The target is a bacterial antibiotic biosynthesis monooxygenase. The site is a mostly helical patch of its surface, with some adjoining loop residues.

Target sequence: MPAPALAPLPEPPYVAVVFTSLRAAVDPEGYAAAAAAMDGLAAGQPGYLAHEGVRDPATGLGITVSYWRTEADARAWKAVADHRGAQRLGSERWYADYRVVVAEVTRAYRSGPRPPSEPDPGSEPST

Starting sequence of the 65-residue minibinder: SDEEQRRYIEIMPLILAILKKNGYPKVLYPEFEEIVEAVYKKYKTGSRKELEEIAVKTMREIRSR

Backbone model:
């Protein structure tokens, strides 16, 4: 399978949606398949920028972050995902608990081999 | 139902793989829903080739609107 890589992101502003959840002990194979398909669909939606996430198999704790151009784009996808996920997938049964945090990203940077004399990647330009 | 949900879970990745293979790597959710409905009607009895034909035909119709 391809090596994992961090998705590129544009210069801010944009929106981050953080979904933190605790899995219930229900249908782990169905969950994995449905989650992968929903990720693939999200990637085709208006305003989508990127998505990353992990789940600890020992505890069931999962953290997923998706990035969207605007809050309206993120909200539109979430409304679809929540409604259709519940109806088609029964996704509410997969979680013992979850929360969603929506944040506007004002500053971001990425590590790399940059010389020490440069400012942080993604720094706001001087005015 | 549980059985309906399980079939939907099985169909989703199949449709996305078919569409990607046939030149549709990015699929809007309303498009996906129409294709799922078309494929779901024949999922139990259709061959893999028949399901692929349905998915691609449906997407072509959607994109021609």
């Amino acid at each position: 399978m391809p090596a994992p890589a961090l998705a590129p992101l544009p210069e801010p502003p944009y929106v981050a949606v953080v979904f933190t959840s605790l899995r219930a002990a229900v249908d782990p194979e169905g969950y994995a398949a449905a989650a992968a398909a929903m990720d693939g669909l999200a990637a085709g939606q208006p305003g989508y920028l990127a998505h990353e996430g992990v789940r600890d198999p020992a505890t069931g704790l999962g953290i997923t972050v998706s990035y969207w151009r605007t809050e309206a784009d993120a909200r539109a996808w979430k409304a679809v995902a929540d409604h259709r996920g519940a109806q088609r997938l029964g996704s509410e049964r997969w979680y013992a608990d979850y929360r969603v945090v929506v944040a506007e990203v004002t500053r971001a940077y990425r590590s790399g081999p940059r010389p020490p004399s440069e400012p942080d990647p993604g720094s706001e330009p001087s005015t | 139902s549980d059985e309906e949900q399980r079939r939907y879970i099985e169909i989703m990745p199949l449709i996305l793989a078919i569409l990607k293979k046939n030149g549709y790597p990015k699929v809007l959710y309303p498009e996906f829903e129409e294709i799922v409905e078309a494929v779901y009607k024949k999922y139990k009895t259709g061959s893999r080739k028949e399901l692929e034909e349905i998915a691609v035909k449906t997407m072509r119709e959607i994109r021609s609107r």

All structures and binding effects here are computed, not measured, and may be mistaken. Swaps always refer to binder residues. Each variant is built on and compared with the baseline, the best design so far, and its swaps are kept only if it comes out ahead. The first baseline is the starting design, which has no reliably modelled position on the target.

Once Gln5Glu is in the sequence, predicted affinity is lower. The swap puts a negative charge on the binder's first helix. Neither version docks convincingly, so no contact explains the drop.

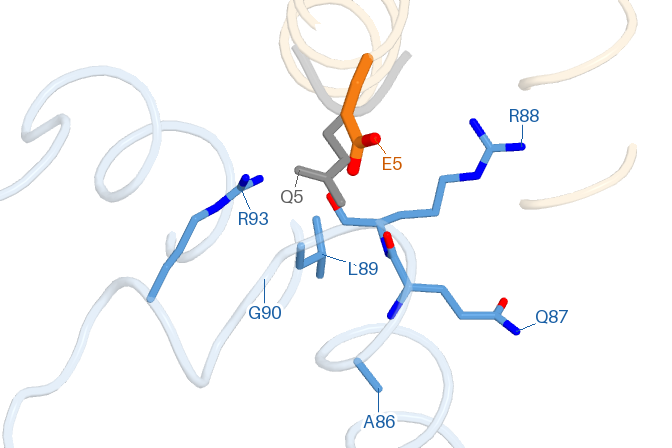
Gln5Glu near target Arg88, Leu89 and Arg93, with the old side chain gray, the new one orange and target residues blue. Each close-up shows one of several predicted models, with close polar atoms joined by dashes; the text goes by what most predictions agree on, which may be fewer bonds.

Versus the baseline, the Tyr29Leu and Glu37Lys variant is probably the weaker binder. The second helix loses an aromatic ring and has one charge reversed, and the pose stays uncertain.

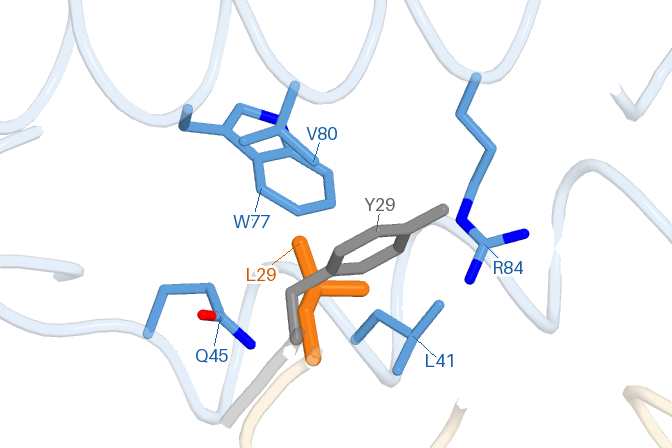
Tyr29Leu with target Gln45, Val80 and Arg84.

Introduced together, Gln5Phe and Met12Asn are a predicted setback for binding. The first helix gains a hydrophobic side chain at one position and loses one at another, with no dependable contacts to interpret.

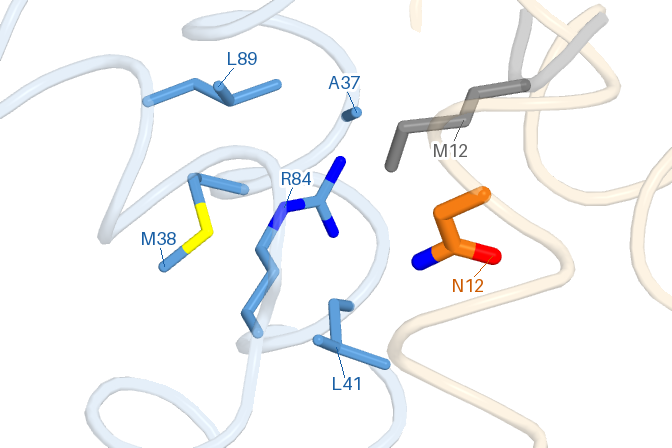
Met12Asn with target Ala37, Met38 and Leu89.

The binder is changed by Ile9Asp, Phe32Val and Glu37Met, and the expected result is impaired binding. One hydrophobic residue becomes charged, another shrinks, and an acid turns nonpolar. The placement remains unresolved.

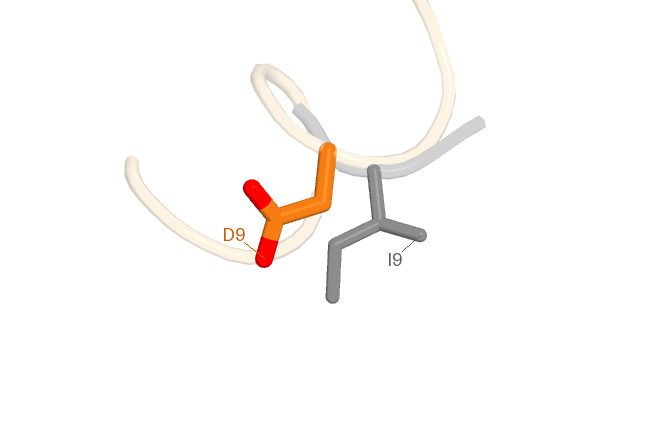
Ile9Asp, with the old binder laid onto the new pose and no target residue near enough to draw.

With Leu16Ile, Tyr29Phe and Glu37Lys in place, computed affinity falls. The first two swaps are conservative, moving a branch point and removing a hydroxyl. Without a settled pose, their effects cannot be separated from the charge reversal.

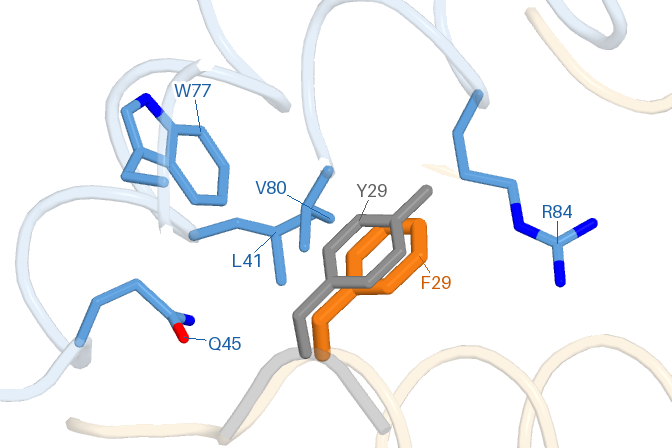
Tyr29Phe with target Leu41, Val80 and Arg84.

The Tyr29Gln variant is predicted to bind more weakly than the baseline. A flexible amide replaces the ring at the start of the second helix, and the binder still finds no clear position.

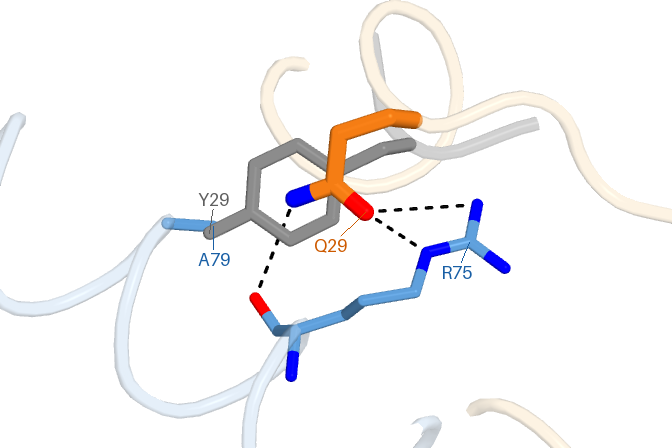
Tyr29Gln near target Arg75 and Ala79, with the old binder laid onto the new pose.

Tyr8Ile with Leu16Phe sets modelled binding back. The first helix gives up one ring and gains another two turns along, but no trustworthy interface emerges.

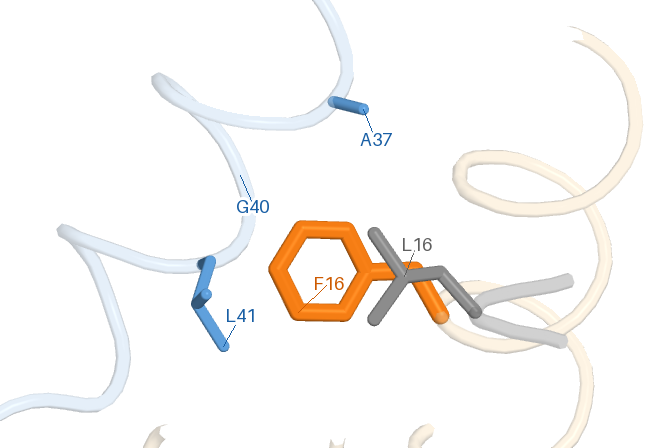
Leu16Phe with target Ala37, Gly40 and Leu41.

The next swaps are Gln5His, Tyr8Lys and Glu33Met, and predicted binding suffers. They make the binder more positive, which may be unhelpful near the site's arginines, though the docking is too uncertain to tell.

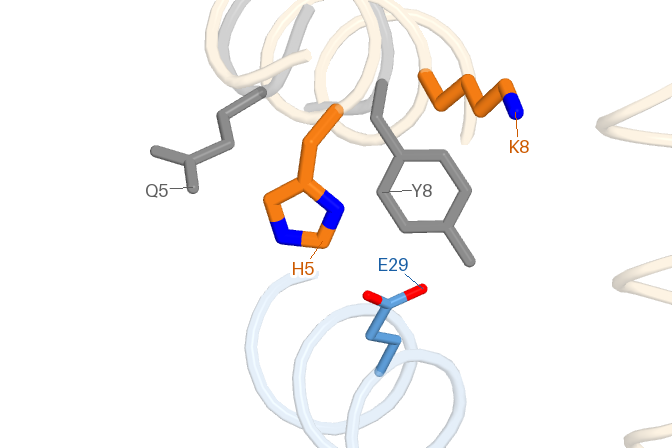
Gln5His and Tyr8Lys near target Glu29, with the old binder laid onto the new pose.

Once Tyr40Glu is in the sequence, predicted affinity is higher. The binder now takes a defined pose, in which its Glu40, on the second helix, forms a salt bridge with target Arg88. A carboxylate offers arginine a complementary charge that tyrosine lacks, and this pairing plausibly anchors the binder. This variant becomes the baseline.

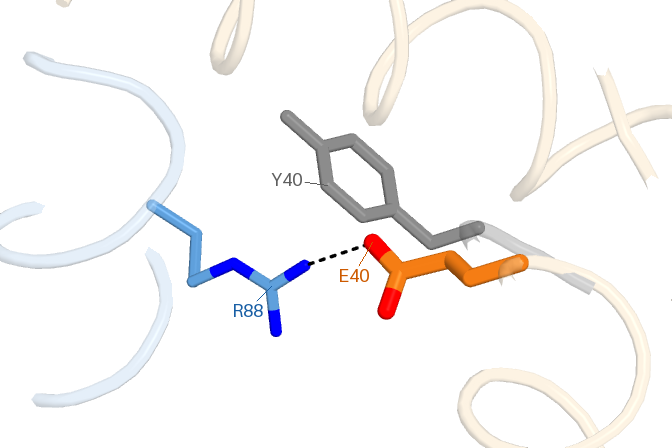
Tyr40Glu with target Arg88.

Against this new baseline, the Tyr29Gln variant is probably a far weaker binder. Binder Tyr29 lies against target Val80 and Arg84, hydrogen bonds to that arginine, and makes a backbone hydrogen bond to target Gln45. With glutamine, the defined pose is lost. The interface may depend on the ring's packing in this particular sequence.

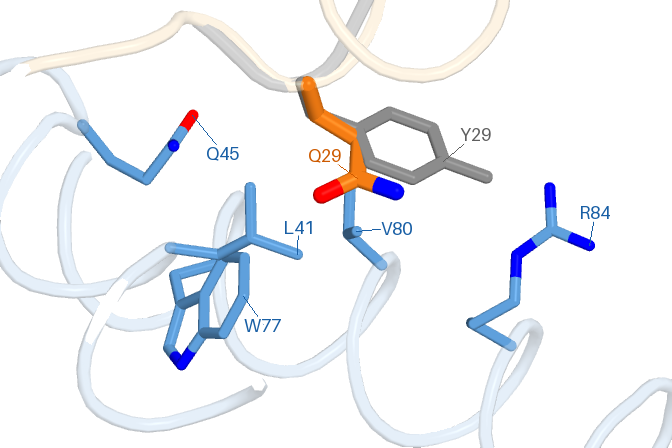
Tyr29Gln with target Gln45, Val80 and Arg84, the variant laid onto the earlier design's pose.

Together, Ile9Thr and Leu28Ile are a setback for predicted binding. In the baseline, binder Ile9 rests on target Leu89, and Leu28, in the binder's loop, rests on target Pro46. The variant has no reliable pose. Threonine is smaller and more polar than isoleucine, so it may suit a leucine neighbor less well, but either swap could be responsible.

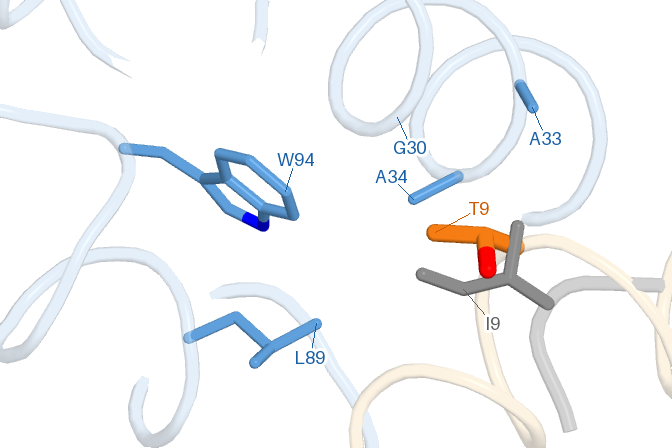
Ile9Thr with target Ala33, Ala34 and Leu89.

The binder is changed by Ile9Val and Glu33Asp, and computed binding is impaired. Each side chain loses a carbon. Binder Val9 touches target Ala34, whereas the isoleucine touches target Leu89. Binder Asp33 keeps the glutamate's salt bridge with target Arg84. Lost reach toward the leucine is a possible cause, as is poorer geometry in the shortened salt bridge.

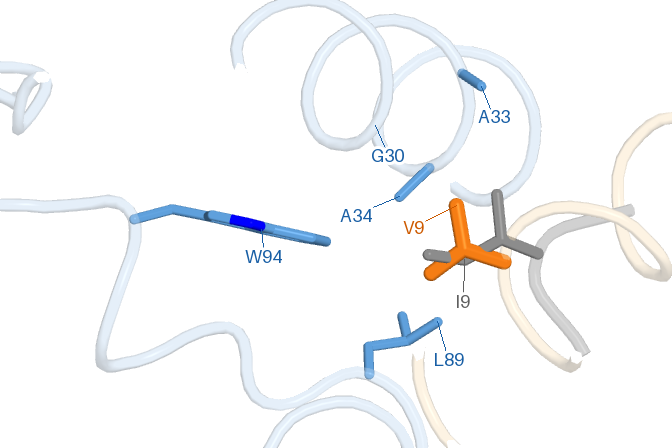
Ile9Val with target Ala33, Ala34 and Leu89.

With Ile9Leu and Leu28Tyr, predicted affinity is much lower. The original residues contact target Leu89 and Pro46 respectively, while the variant cannot be placed with confidence. Both replacements can make hydrophobic contacts, so shape or bulk may be the problem, at either position.

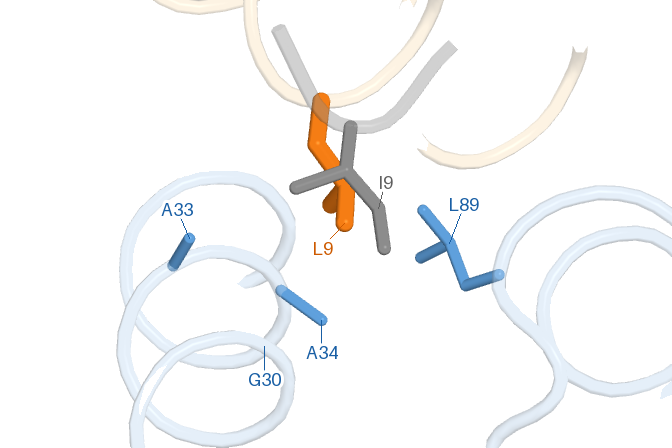
Ile9Leu with target Gly30, Ala34 and Leu89.

Versus the baseline, the Val27Ile and Glu40Tyr variant is expected to bind far more weakly. Binder Val27, in the loop, makes a backbone hydrogen bond to target Gln45, which isoleucine could in principle keep. Restoring tyrosine, however, removes the charge that pairs with target Arg88, and the pose becomes uncertain again. That fits the earlier gain from Tyr40Glu, although the loop swap may contribute.

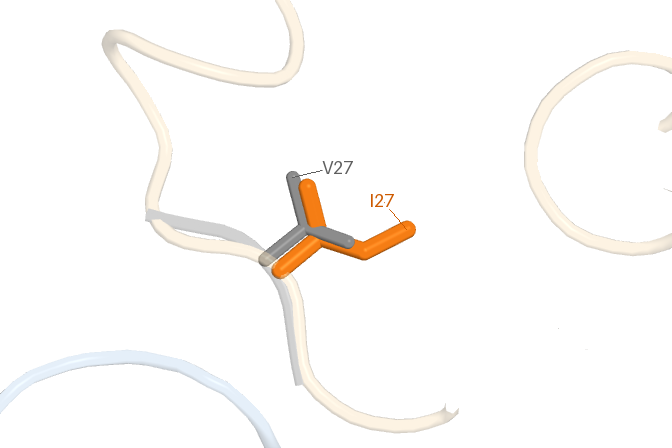
Val27Ile, with no target residue near enough to draw.

Introduced together, Gln5Glu, Pro13Asn and Leu28Arg are a large improvement for predicted binding. Binder Glu5 keeps the glutamine's packing against target Leu89 and adds a salt bridge with target Arg93. Binder Pro13 only grazes target Ala37, whereas Asn13 sits against it and hydrogen bonds to the backbone of target Ala33. Removing proline may also steady the first helix. Binder Arg28 preserves the leucine's contact with target Pro46 and adds a hydrogen bond to the backbone of target Gly44.

Nearby, binder Ile9 gains contacts with target Ala33 and Ala34, while binder Met12 loses those with target Met38 and Leu89. No single swap can take the credit. Gln5Glu alone is unfavorable in the starting design, so any benefit from it presumably needs the other changes. All three swaps join the baseline.

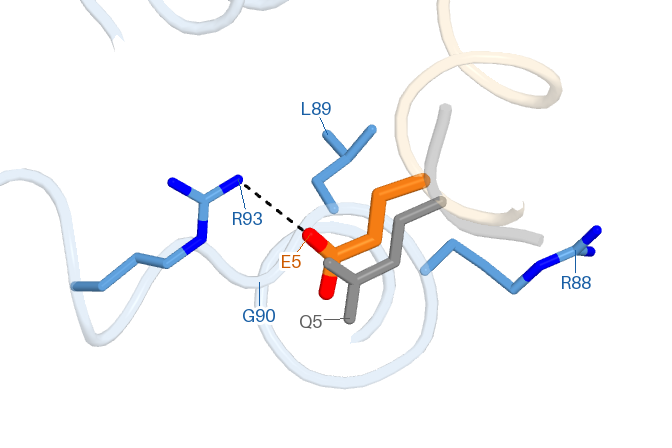
Gln5Glu with target Arg88, Leu89 and Arg93.

The binder is changed by Tyr29Gln and Ala38Lys, and what follows is a predicted enhancement of binding. In the current baseline, binder Tyr29 has its backbone hydrogen bond to target Gln45 and its packing on target Val80, but no longer bonds to target Arg84. Gln29 keeps both contacts and restores that bond. Binder Met12 also comes to rest against target Arg84, while binder Arg28 loses its bond to target Gly44.

Binder position 38, on the second helix, has no lasting target contact as alanine or lysine, so any effect there is probably indirect. Tyr29Gln alone is unfavorable in both earlier backgrounds. A better anchored interface may now spare the ring, or Lys38 may supply the gain. Both swaps are kept.

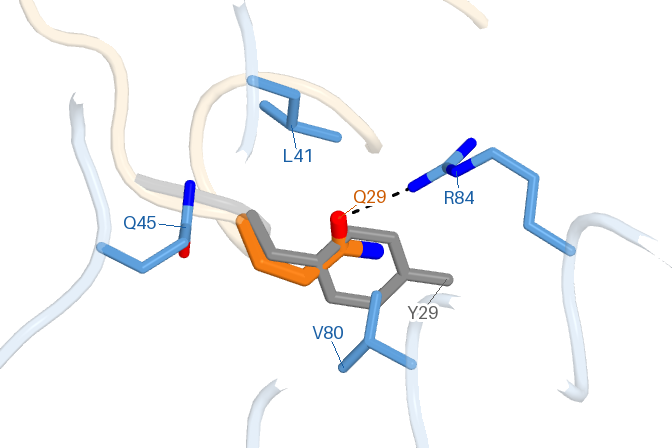
Tyr29Gln with target Gln45, Val80 and Arg84.

This last variant is the best overall, with a confidently modelled interface and far better predicted binding than the start. It carries Gln5Glu, Pro13Asn, Leu28Arg, Tyr29Gln, Ala38Lys and Tyr40Glu.

Final sequence: SDEEERRYIEIMNLILAILKKNGYPKVRQPEFEEIVEKVEKKYKTGSRKELEEIAVKTMREIRSR

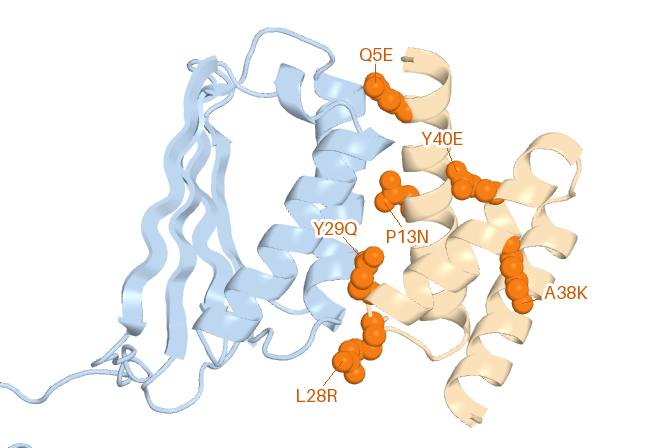
The whole final complex, with the target pale blue, the binder pale orange and side chains that differ from the start as orange spheres.

The predictions favor a binder that meets the target's arginines with acids. Binder Glu40 pairs with target Arg88 and has the clearest support, while binder Glu5 pairs with target Arg93 and binder Glu33 with target Arg84. Binder Tyr8 and Gln29 add hydrogen bonds to that last arginine.

Between these charges, the models favor nonpolar packing: binder Tyr8 and Ile9 on target Leu89, binder Met12 and Leu16 on target Ala37, and binder Phe32 on target Leu41. The target's small alanines leave its backbone accessible to an amide such as binder Asn13. Binder residues 26 to 29 follow target Gly44, Gln45 and Pro46, using backbone hydrogen bonds and side chains long enough to pack, such as Arg28.

The predictions argue against giving up the acid at binder position 40. They also caution against replacing binder Ile9, shortening Glu33, or putting isoleucine or tyrosine at position 28, although those swaps are only seen in combinations. Glutamate at binder position 5 and glutamine at 29 are favored only alongside other changes, once the binder has a defined pose.